User: My target is anaphase-promoting complex subunit 6 from green plants, possibly just one domain of it.

Target: MTLEKLRSVVRDCLGKHLYSSGIFFADKLVTMSDSAPADVFLLSQAYYLGKHYRRALHLLRQEHLLAADARFRYLAAKCLEEVKEWDECLALLGDGEFDEDGNADVIEMDSAEGEMLDMPGDGREINIAAAICLLRGRAYEALENRTRAALWYKASLKADPYCYEVCT

Starting 76-residue minibinder: GGSSSDEEEDEETEELIEQFKFLVELVAEQYGNPEMTEELRAALDEFLADAEETGDYDAFFERFREIMDEAFEKYR

Here is the predicted structure of the unmutated complex.
Amino acid sequence: MTLEKLRSVVRDCLGKHLYSSGIFFADKLVTMSDSAPADVFLLSQAYYLGKHYRRALHLLRQEHLLAADARFRYLAAKCLEEVKEWDECLALLGDGEFDEDGNADVIEMDSAEGEMLDMPGDGREINIAAAICLLRGRAYEALENRTRAALWYKASLKADPYCYEVCT
Amino acid sequence: GGSSSDEEEDEETEELIEQFKFLVELVAEQYGNPEMTEELRAALDEFLADAEETGDYDAFFERFREIMDEAFEKYR
Repeated sequence: MTLEKLRSVVRDCLGKHLYSSGIFFADKLVTMSDSAPADVFLLSQAYYLGKHYRRALHLLRQEHLLAADARFRYLAAKCLEEVKEWDECLALLGDGEFDEDGNADVIEMDSAEGEMLDMPGDGREINIAAAICLLRGRAYEALENRTRAALWYKASLKADPYCYEVCT
Repeated sequence: GGSSSDEEEDEETEELIEQFKFLVELVAEQYGNPEMTEELRAALDEFLADAEETGDYDAFFERFREIMDEAFEKYR
């Protein structure tokens, strides 16, 4: 018997929208793996999908993981979005930088991946850097800073050109 | 009965029951605590028998999750 099979059970539950069971199995997985970072992320995903945003956020707030891996930062920021903590969302994602022309762009940490969090390929369903820029835009919009919101929406589209046609 | 959703619910229910059985055996292998293992197996059998009699598998899943959580706290 292996923990990898338990990880498959968790993913199967989440895929079938059985979030209570998925959270349960993921919690036991984290306990049995001694809080392996990839398993903590999986449990956080289960909490997020189950709409337990503050529980997910509590698990995700491990400073060394947030600093090293954009996936942790993105999920934590999504939790903050859901509870409408926009200032904290931006603080977590980092403000980024604006060039001499005032344009925003992705920053190095937006695509950072920690070596210890190298999870098996699950398909690249999301461009993390683009998603982070989009989330910065939504946060600035919610804070009524339309100028910065527009700049970050533009940066998001630059990072993910497959959405380009929607914006023209 | 006359429920039009019994077939899908039965498949999900059976799958989830098998997943709980798998978890009990994984705990037995990894933690090696015979008292904990015997308690979980006995609860699984009892709660399944109750669910088969009453038809209330949601109650089974809720109660078994509670027992498992309690066992992890008790036998840490």

Where is the site?

Expert: It lies on the target's N-terminal helices, where hydrophobic Leu6, Val9, Phe24, Phe25 and Met32 sit among charged Lys5, Asp12, Lys16 and Lys28. The binder meets it with helices 1 and 3. All structures and binding outcomes here are computed predictions, not measurements.

User: Each trial modifies the template, the best design so far. Binder Leu23 rests against target Leu6, Phe24, Phe25 and Lys28, Leu26 against Met1, Thr2, Leu6 and Met32, and Val27 against Met32. Can I order L23A/L26E/V27L without risking binding?

Expert: No, predicted binding drops sharply, with no reliable placement. Shrinking one leucine and charging another probably spoils hydrophobic packing, though no substitution is isolated.

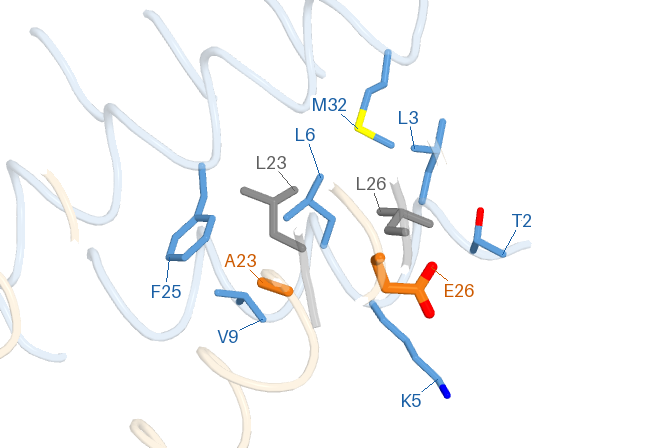
L23A and L26E near target Leu6, Phe25 and Met32, with old side chains gray, new ones orange and target residues blue. Dashes in these pictures mark polar contacts in a single prediction; the discussion ignores those that don't recur across predictions.

User: Binder Phe20 contacts target Phe24 and Phe25, Glu25 grazes Met1, and Phe72 meets Lys28 and Thr31. Is binding preserved in F20M/E25F/F72Q?

Expert: No, it is predicted to fall steeply, and the pose is uncertain. Losing both aromatic rings from the interface may be responsible.

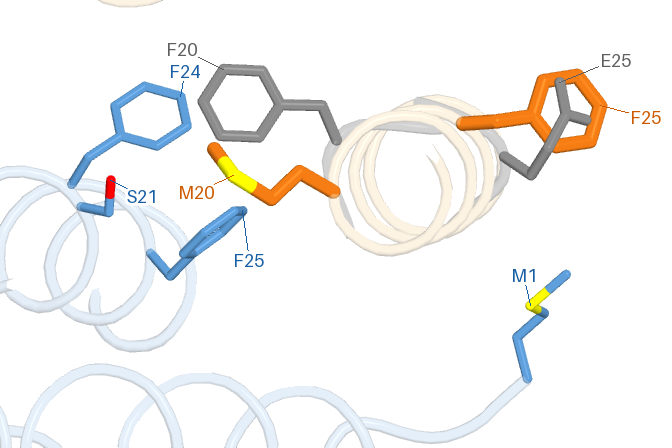
F20M and E25F overlaid on the earlier pose, near target Met1, Phe24 and Phe25.

User: Binder Asp69, on helix 3, forms a salt bridge with target Lys28 but lies near like-charged Asp27. Does D69S weaken or strengthen association?

Expert: It greatly weakens predicted association, leaving no dependable pose. The salt bridge apparently outweighs any repulsion.

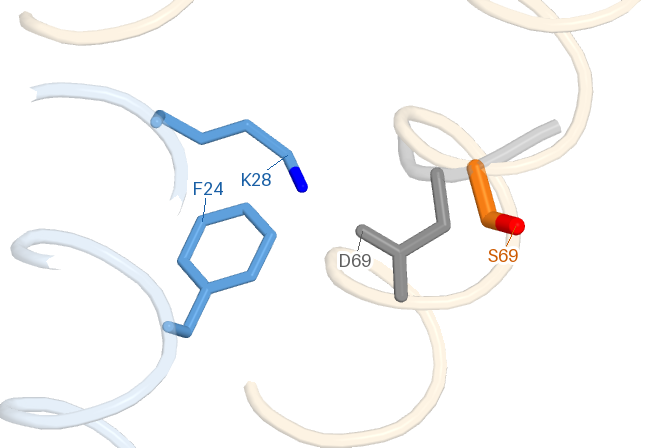
D69S overlaid on the earlier pose, near target Phe24 and Lys28.

User: Binder Phe22, on helix 1, lies against target Met1, Lys5 and Leu6. Would switching to F22I improve our hit?

Expert: Yes, it is a predicted improvement and becomes the template. Ile22 keeps only Lys5, and binder Leu26 loses target Met32. A smaller side chain may fit more easily, but the contacts don't explain the gain.

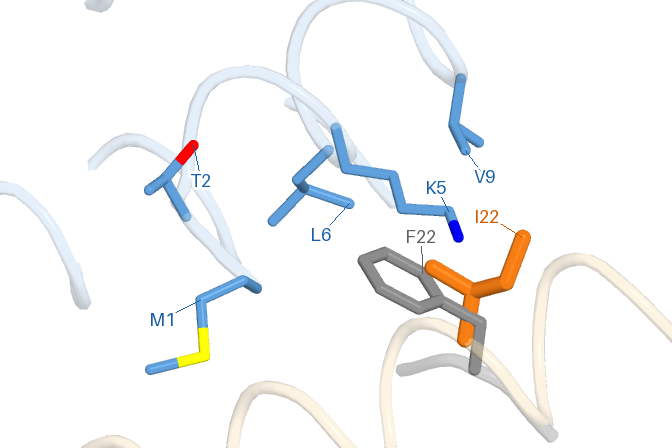
F22I beside target Met1, Lys5 and Leu6.

User: Binder Glu12 has no lasting contact, Glu15 pairs with target Lys16 near Asp12, and Phe72 now touches Lys28, Thr31 and Met32. Should I prioritize E12P/E15R/F72Y?

Expert: No, predicted binding falls heavily, without a trustworthy pose. Proline could disrupt helix 1, arginine could repel target Lys16, or tyrosine could fit poorly.

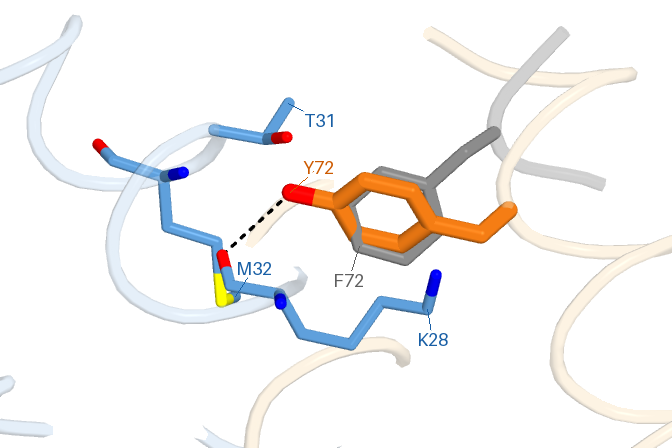
F72Y near target Lys28, Thr31 and Met32.

User: Binder Val27 touches target Met32. Can I safely order V27T?

Expert: No, binding likely drops. Thr27 only brushes Met32, while binder Glu29, Tyr31 and Met68 lose target Met1, Met32 and Lys28, respectively. A hydroxyl replacing a methyl probably loosens packing in this template.

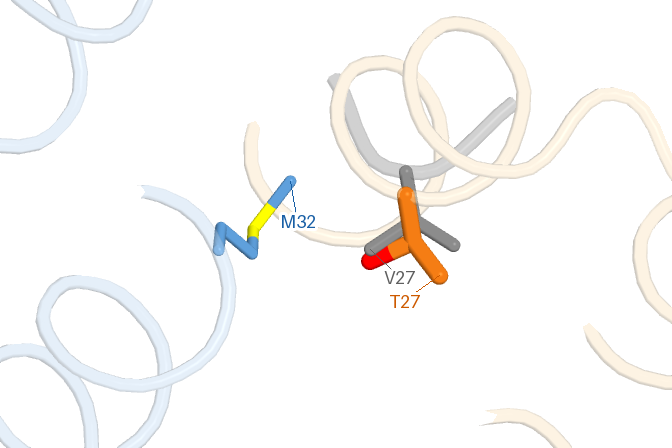
V27T beside target Met32.

User: Does binding survive F72Y alone, where the binder's ring meets target Lys28, Thr31 and Met32?

Expert: No, the prediction is much weaker, with no settled pose. The added hydroxyl may crowd this spot or be costly to bury.

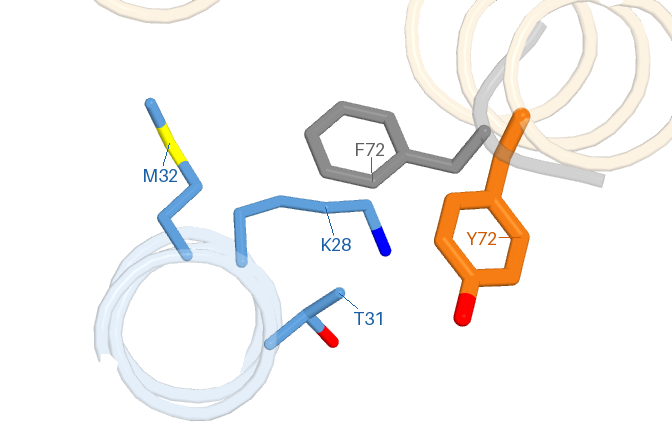
F72Y overlaid on the earlier pose, near target Lys28, Thr31 and Met32.

User: Binder Glu12 makes no consistent contact, Leu23 sits among target Leu6, Phe24, Phe25 and Lys28, and Glu29 touches Met1. Which way does E12M/L23E/E29M move association?

Expert: Far downward in the prediction, and placement becomes unreliable. Burying a charge at binder position 23 is a plausible cause, though the methionines may contribute.

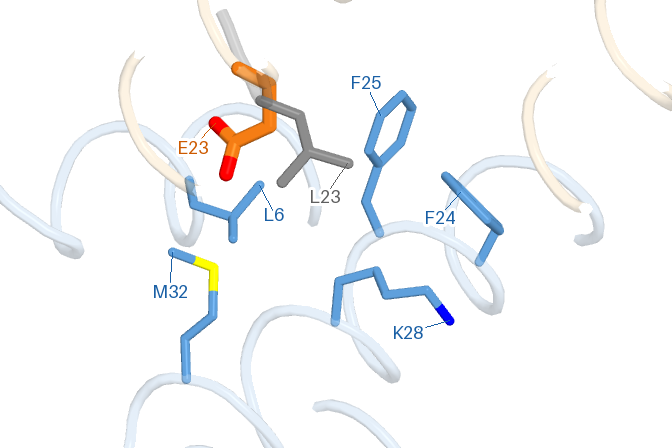
L23E overlaid on the earlier pose, near target Leu6, Phe24 and Phe25.

User: Binder Gln30 hydrogen-bonds to target Met32's backbone, Arg65 bonds to Ser21 and leans on Phe24, and Asp69 pairs with Lys28. Would Q30E/R65E/D69N improve on the template?

Expert: No, it is a large predicted setback. Glu30 touches target Leu3 and Met32 without the backbone bond, Glu65 keeps only Phe24, and Asn69 hydrogen-bonds to Lys28 without charge pairing. Weaker polar anchoring may explain it, but the effects are inseparable.

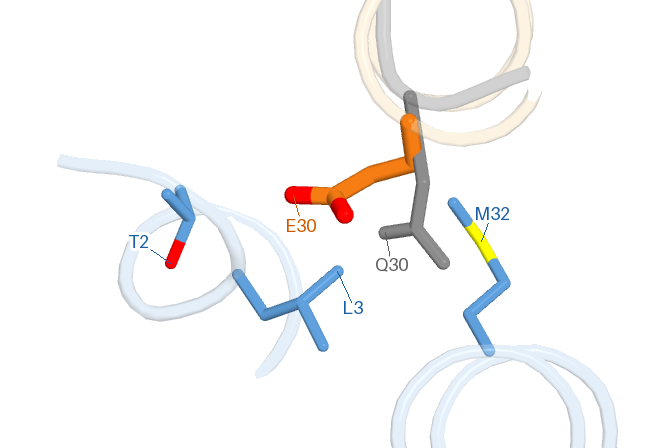
Q30E near target Thr2, Leu3 and Met32.

User: Should I prioritize R65I, replacing that binder arginine against target Ser21 and Phe24?

Expert: No, expected binding falls sharply, and no convincing pose emerges. This position may suit a long, polar-tipped side chain better than a branched hydrophobic one.

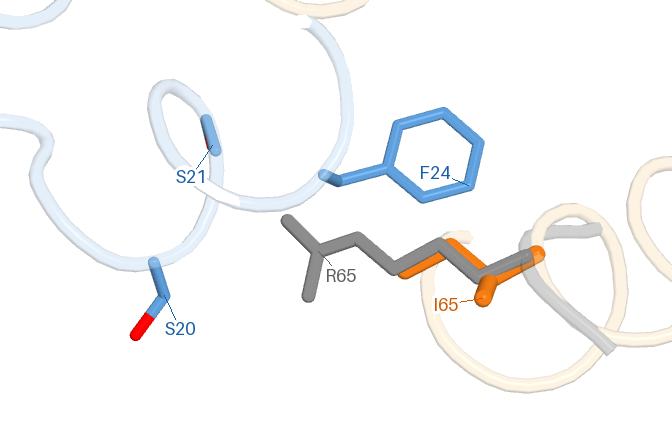
R65I near target Ser20, Ser21 and Phe24.

User: Can I order L23A alone without worry, trimming the binder leucine against target Leu6, Phe24, Phe25 and Lys28?

Expert: No, binding is predicted to plunge, with the pose unresolved. Alanine probably leaves a cavity in the interface's center.

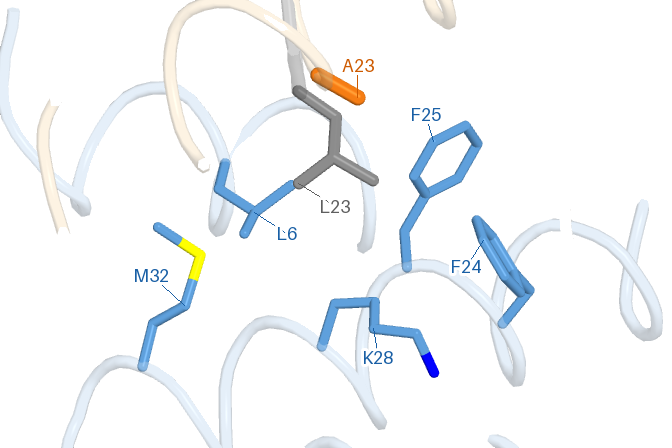
L23A overlaid on the earlier pose, near target Leu6, Phe24 and Phe25.

User: Binder Glu29 touches target Met1. Is binding preserved with E29I?

Expert: No, modeled binding is greatly reduced and placement is doubtful. That modest contact doesn't explain so large a loss.

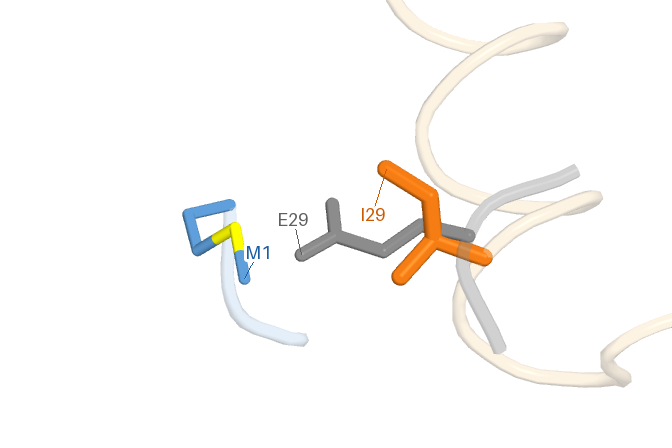
E29I overlaid on the earlier pose, near target Met1.

User: Does E29Y, at that same contact with target Met1, weaken or strengthen association?

Expert: It strongly weakens predicted association, again without a credible pose. Glutamate's polarity or charge may matter beside the target's N-terminus.

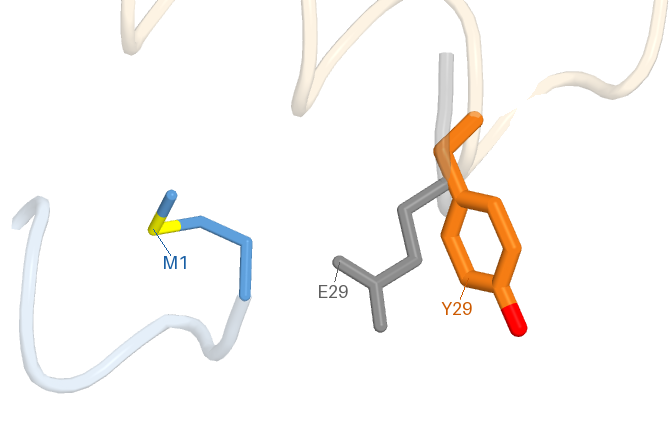
E29Y near target Met1.

User: Binder Glu15 pairs with target Lys16 near Asp12, Gln19 touches Val9 and Phe25 and bonds to Asp12, and Arg65 meets Ser21 and Phe24. Would E15L/Q19G/R65E improve our hit?

Expert: Yes, predicted binding improves, making this the template. Leu15 nestles against target Val9, Asp12, Cys13 and Lys16, Gly19 skims Val9 and Phe25, and Glu65 retains Phe24. Binder Glu11 takes over the Lys16 salt bridge, Ile22 gains Leu6, and Leu16 trades Phe25 for Ser21, while Leu26 loses Met1 and Val27 slips from Met32. Replacing repulsion near target Asp12 with hydrophobic packing may help, but no substitution earns individual credit.

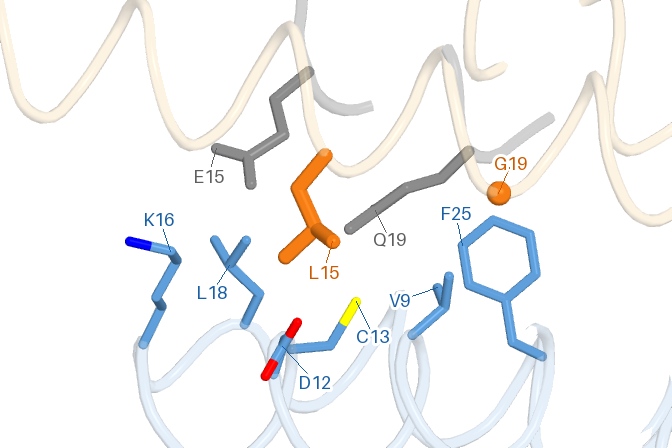
E15L and Q19G near target Val9, Asp12, Cys13, Lys16 and Phe25.

User: Binder Leu16 touches target Ser21, Leu26 now reaches Thr2, Leu3, Leu6 and Met32, and Val27 grazes Met32. Should I prioritize L16V/L26A/V27T?

Expert: There's no particular reason; predicted binding is about unchanged, so the template stays. Val16 meets target Phe25, Ala26 keeps Thr2 and Met32, and Thr27 still grazes Met32. Binder Met68 gains Phe24, while Leu15 loses Val9. Threonine may be tolerated now because Val27 already contributes little.

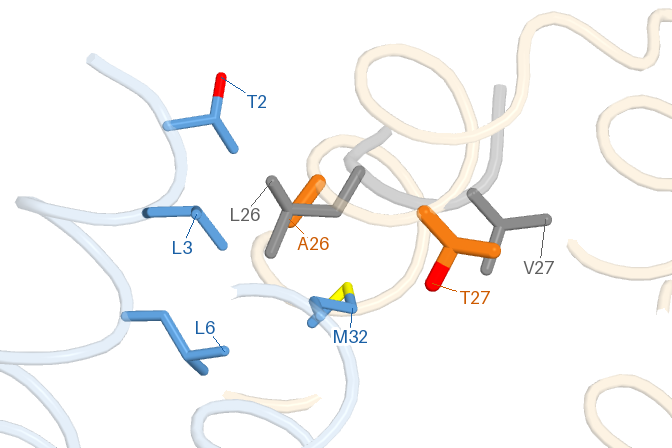
L26A and V27T near target Thr2, Leu3, Leu6 and Met32.

User: Binder Glu11 pairs with target Lys16, Gln30 bonds to Met32's backbone, and Phe72 contacts Lys28, Thr31 and Met32. Is E11F/Q30L/F72L safe to order?

Expert: No, expect a large drop in binding. Phe11 touches Lys16 without a salt bridge, and neither new leucine holds a contact. The losses probably add up.

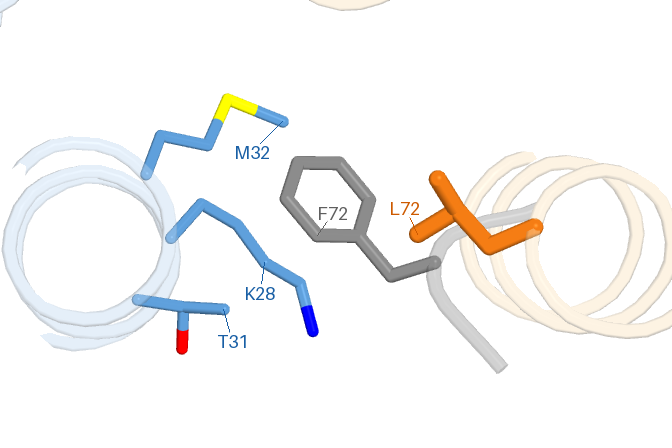
F72L near target Lys28, Thr31 and Met32.

User: Is binding preserved with F72Y on this template, where binder Phe72 still meets target Lys28, Thr31 and Met32?

Expert: No, predicted binding is reduced. Tyr72 makes no stable contact, and binder Leu16 loses target Ser21, again suggesting the hydroxyl fits poorly.

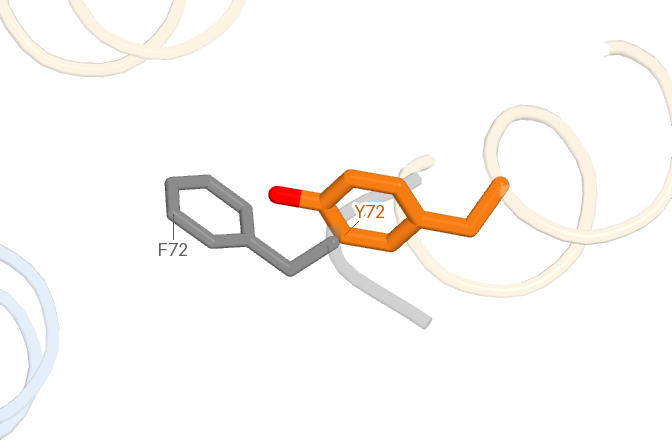
F72Y with the old binder overlaid on the new pose, and no target residue near enough to draw.

User: Which design is best overall?

Expert: The one carrying E15L, Q19G, F22I and R65E, predicted to bind far better than the start, with a confidently modeled interface.

Final sequence: GGSSSDEEEDEETELLIEGFKILVELVAEQYGNPEMTEELRAALDEFLADAEETGDYDAFFERFEEIMDEAFEKYR

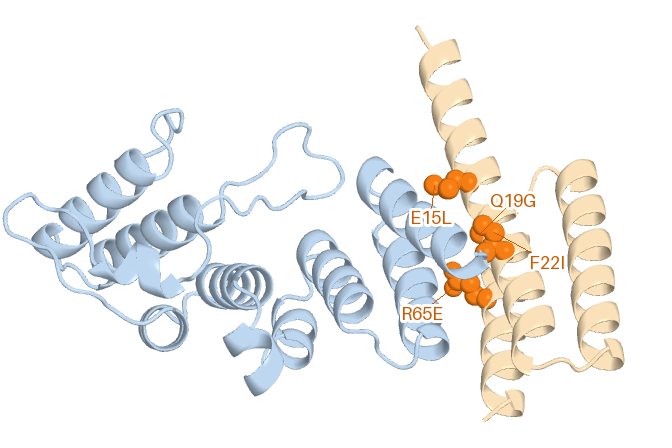
The final complex, with the target pale blue, the binder pale orange and changed side chains as orange spheres.

User: What does this target want from a binder?

Expert: The predictions favor a hydrophobic center: binder Leu23 against target Leu6, Phe24 and Phe25, and Phe72 against Lys28, Thr31 and Met32. Binder Phe20 also covers the target's phenylalanines, though it is never changed alone. Isoleucine is preferred to phenylalanine at binder position 22, and Leu15, Gly19 and Glu65 are favored as a set.

Around that center, they favor polar anchors: binder Asp69 with target Lys28, Glu29 near Thr2 and, less certainly, Glu11 with Lys16 and Gln30 with Met32's backbone. Binder positions 16, 26 and 27 tolerate change together in the final template. The predictions argue against shrinking or charging Leu23, neutralizing Asp69, making position 29 hydrophobic, placing isoleucine at 65, or replacing Phe72, even with tyrosine.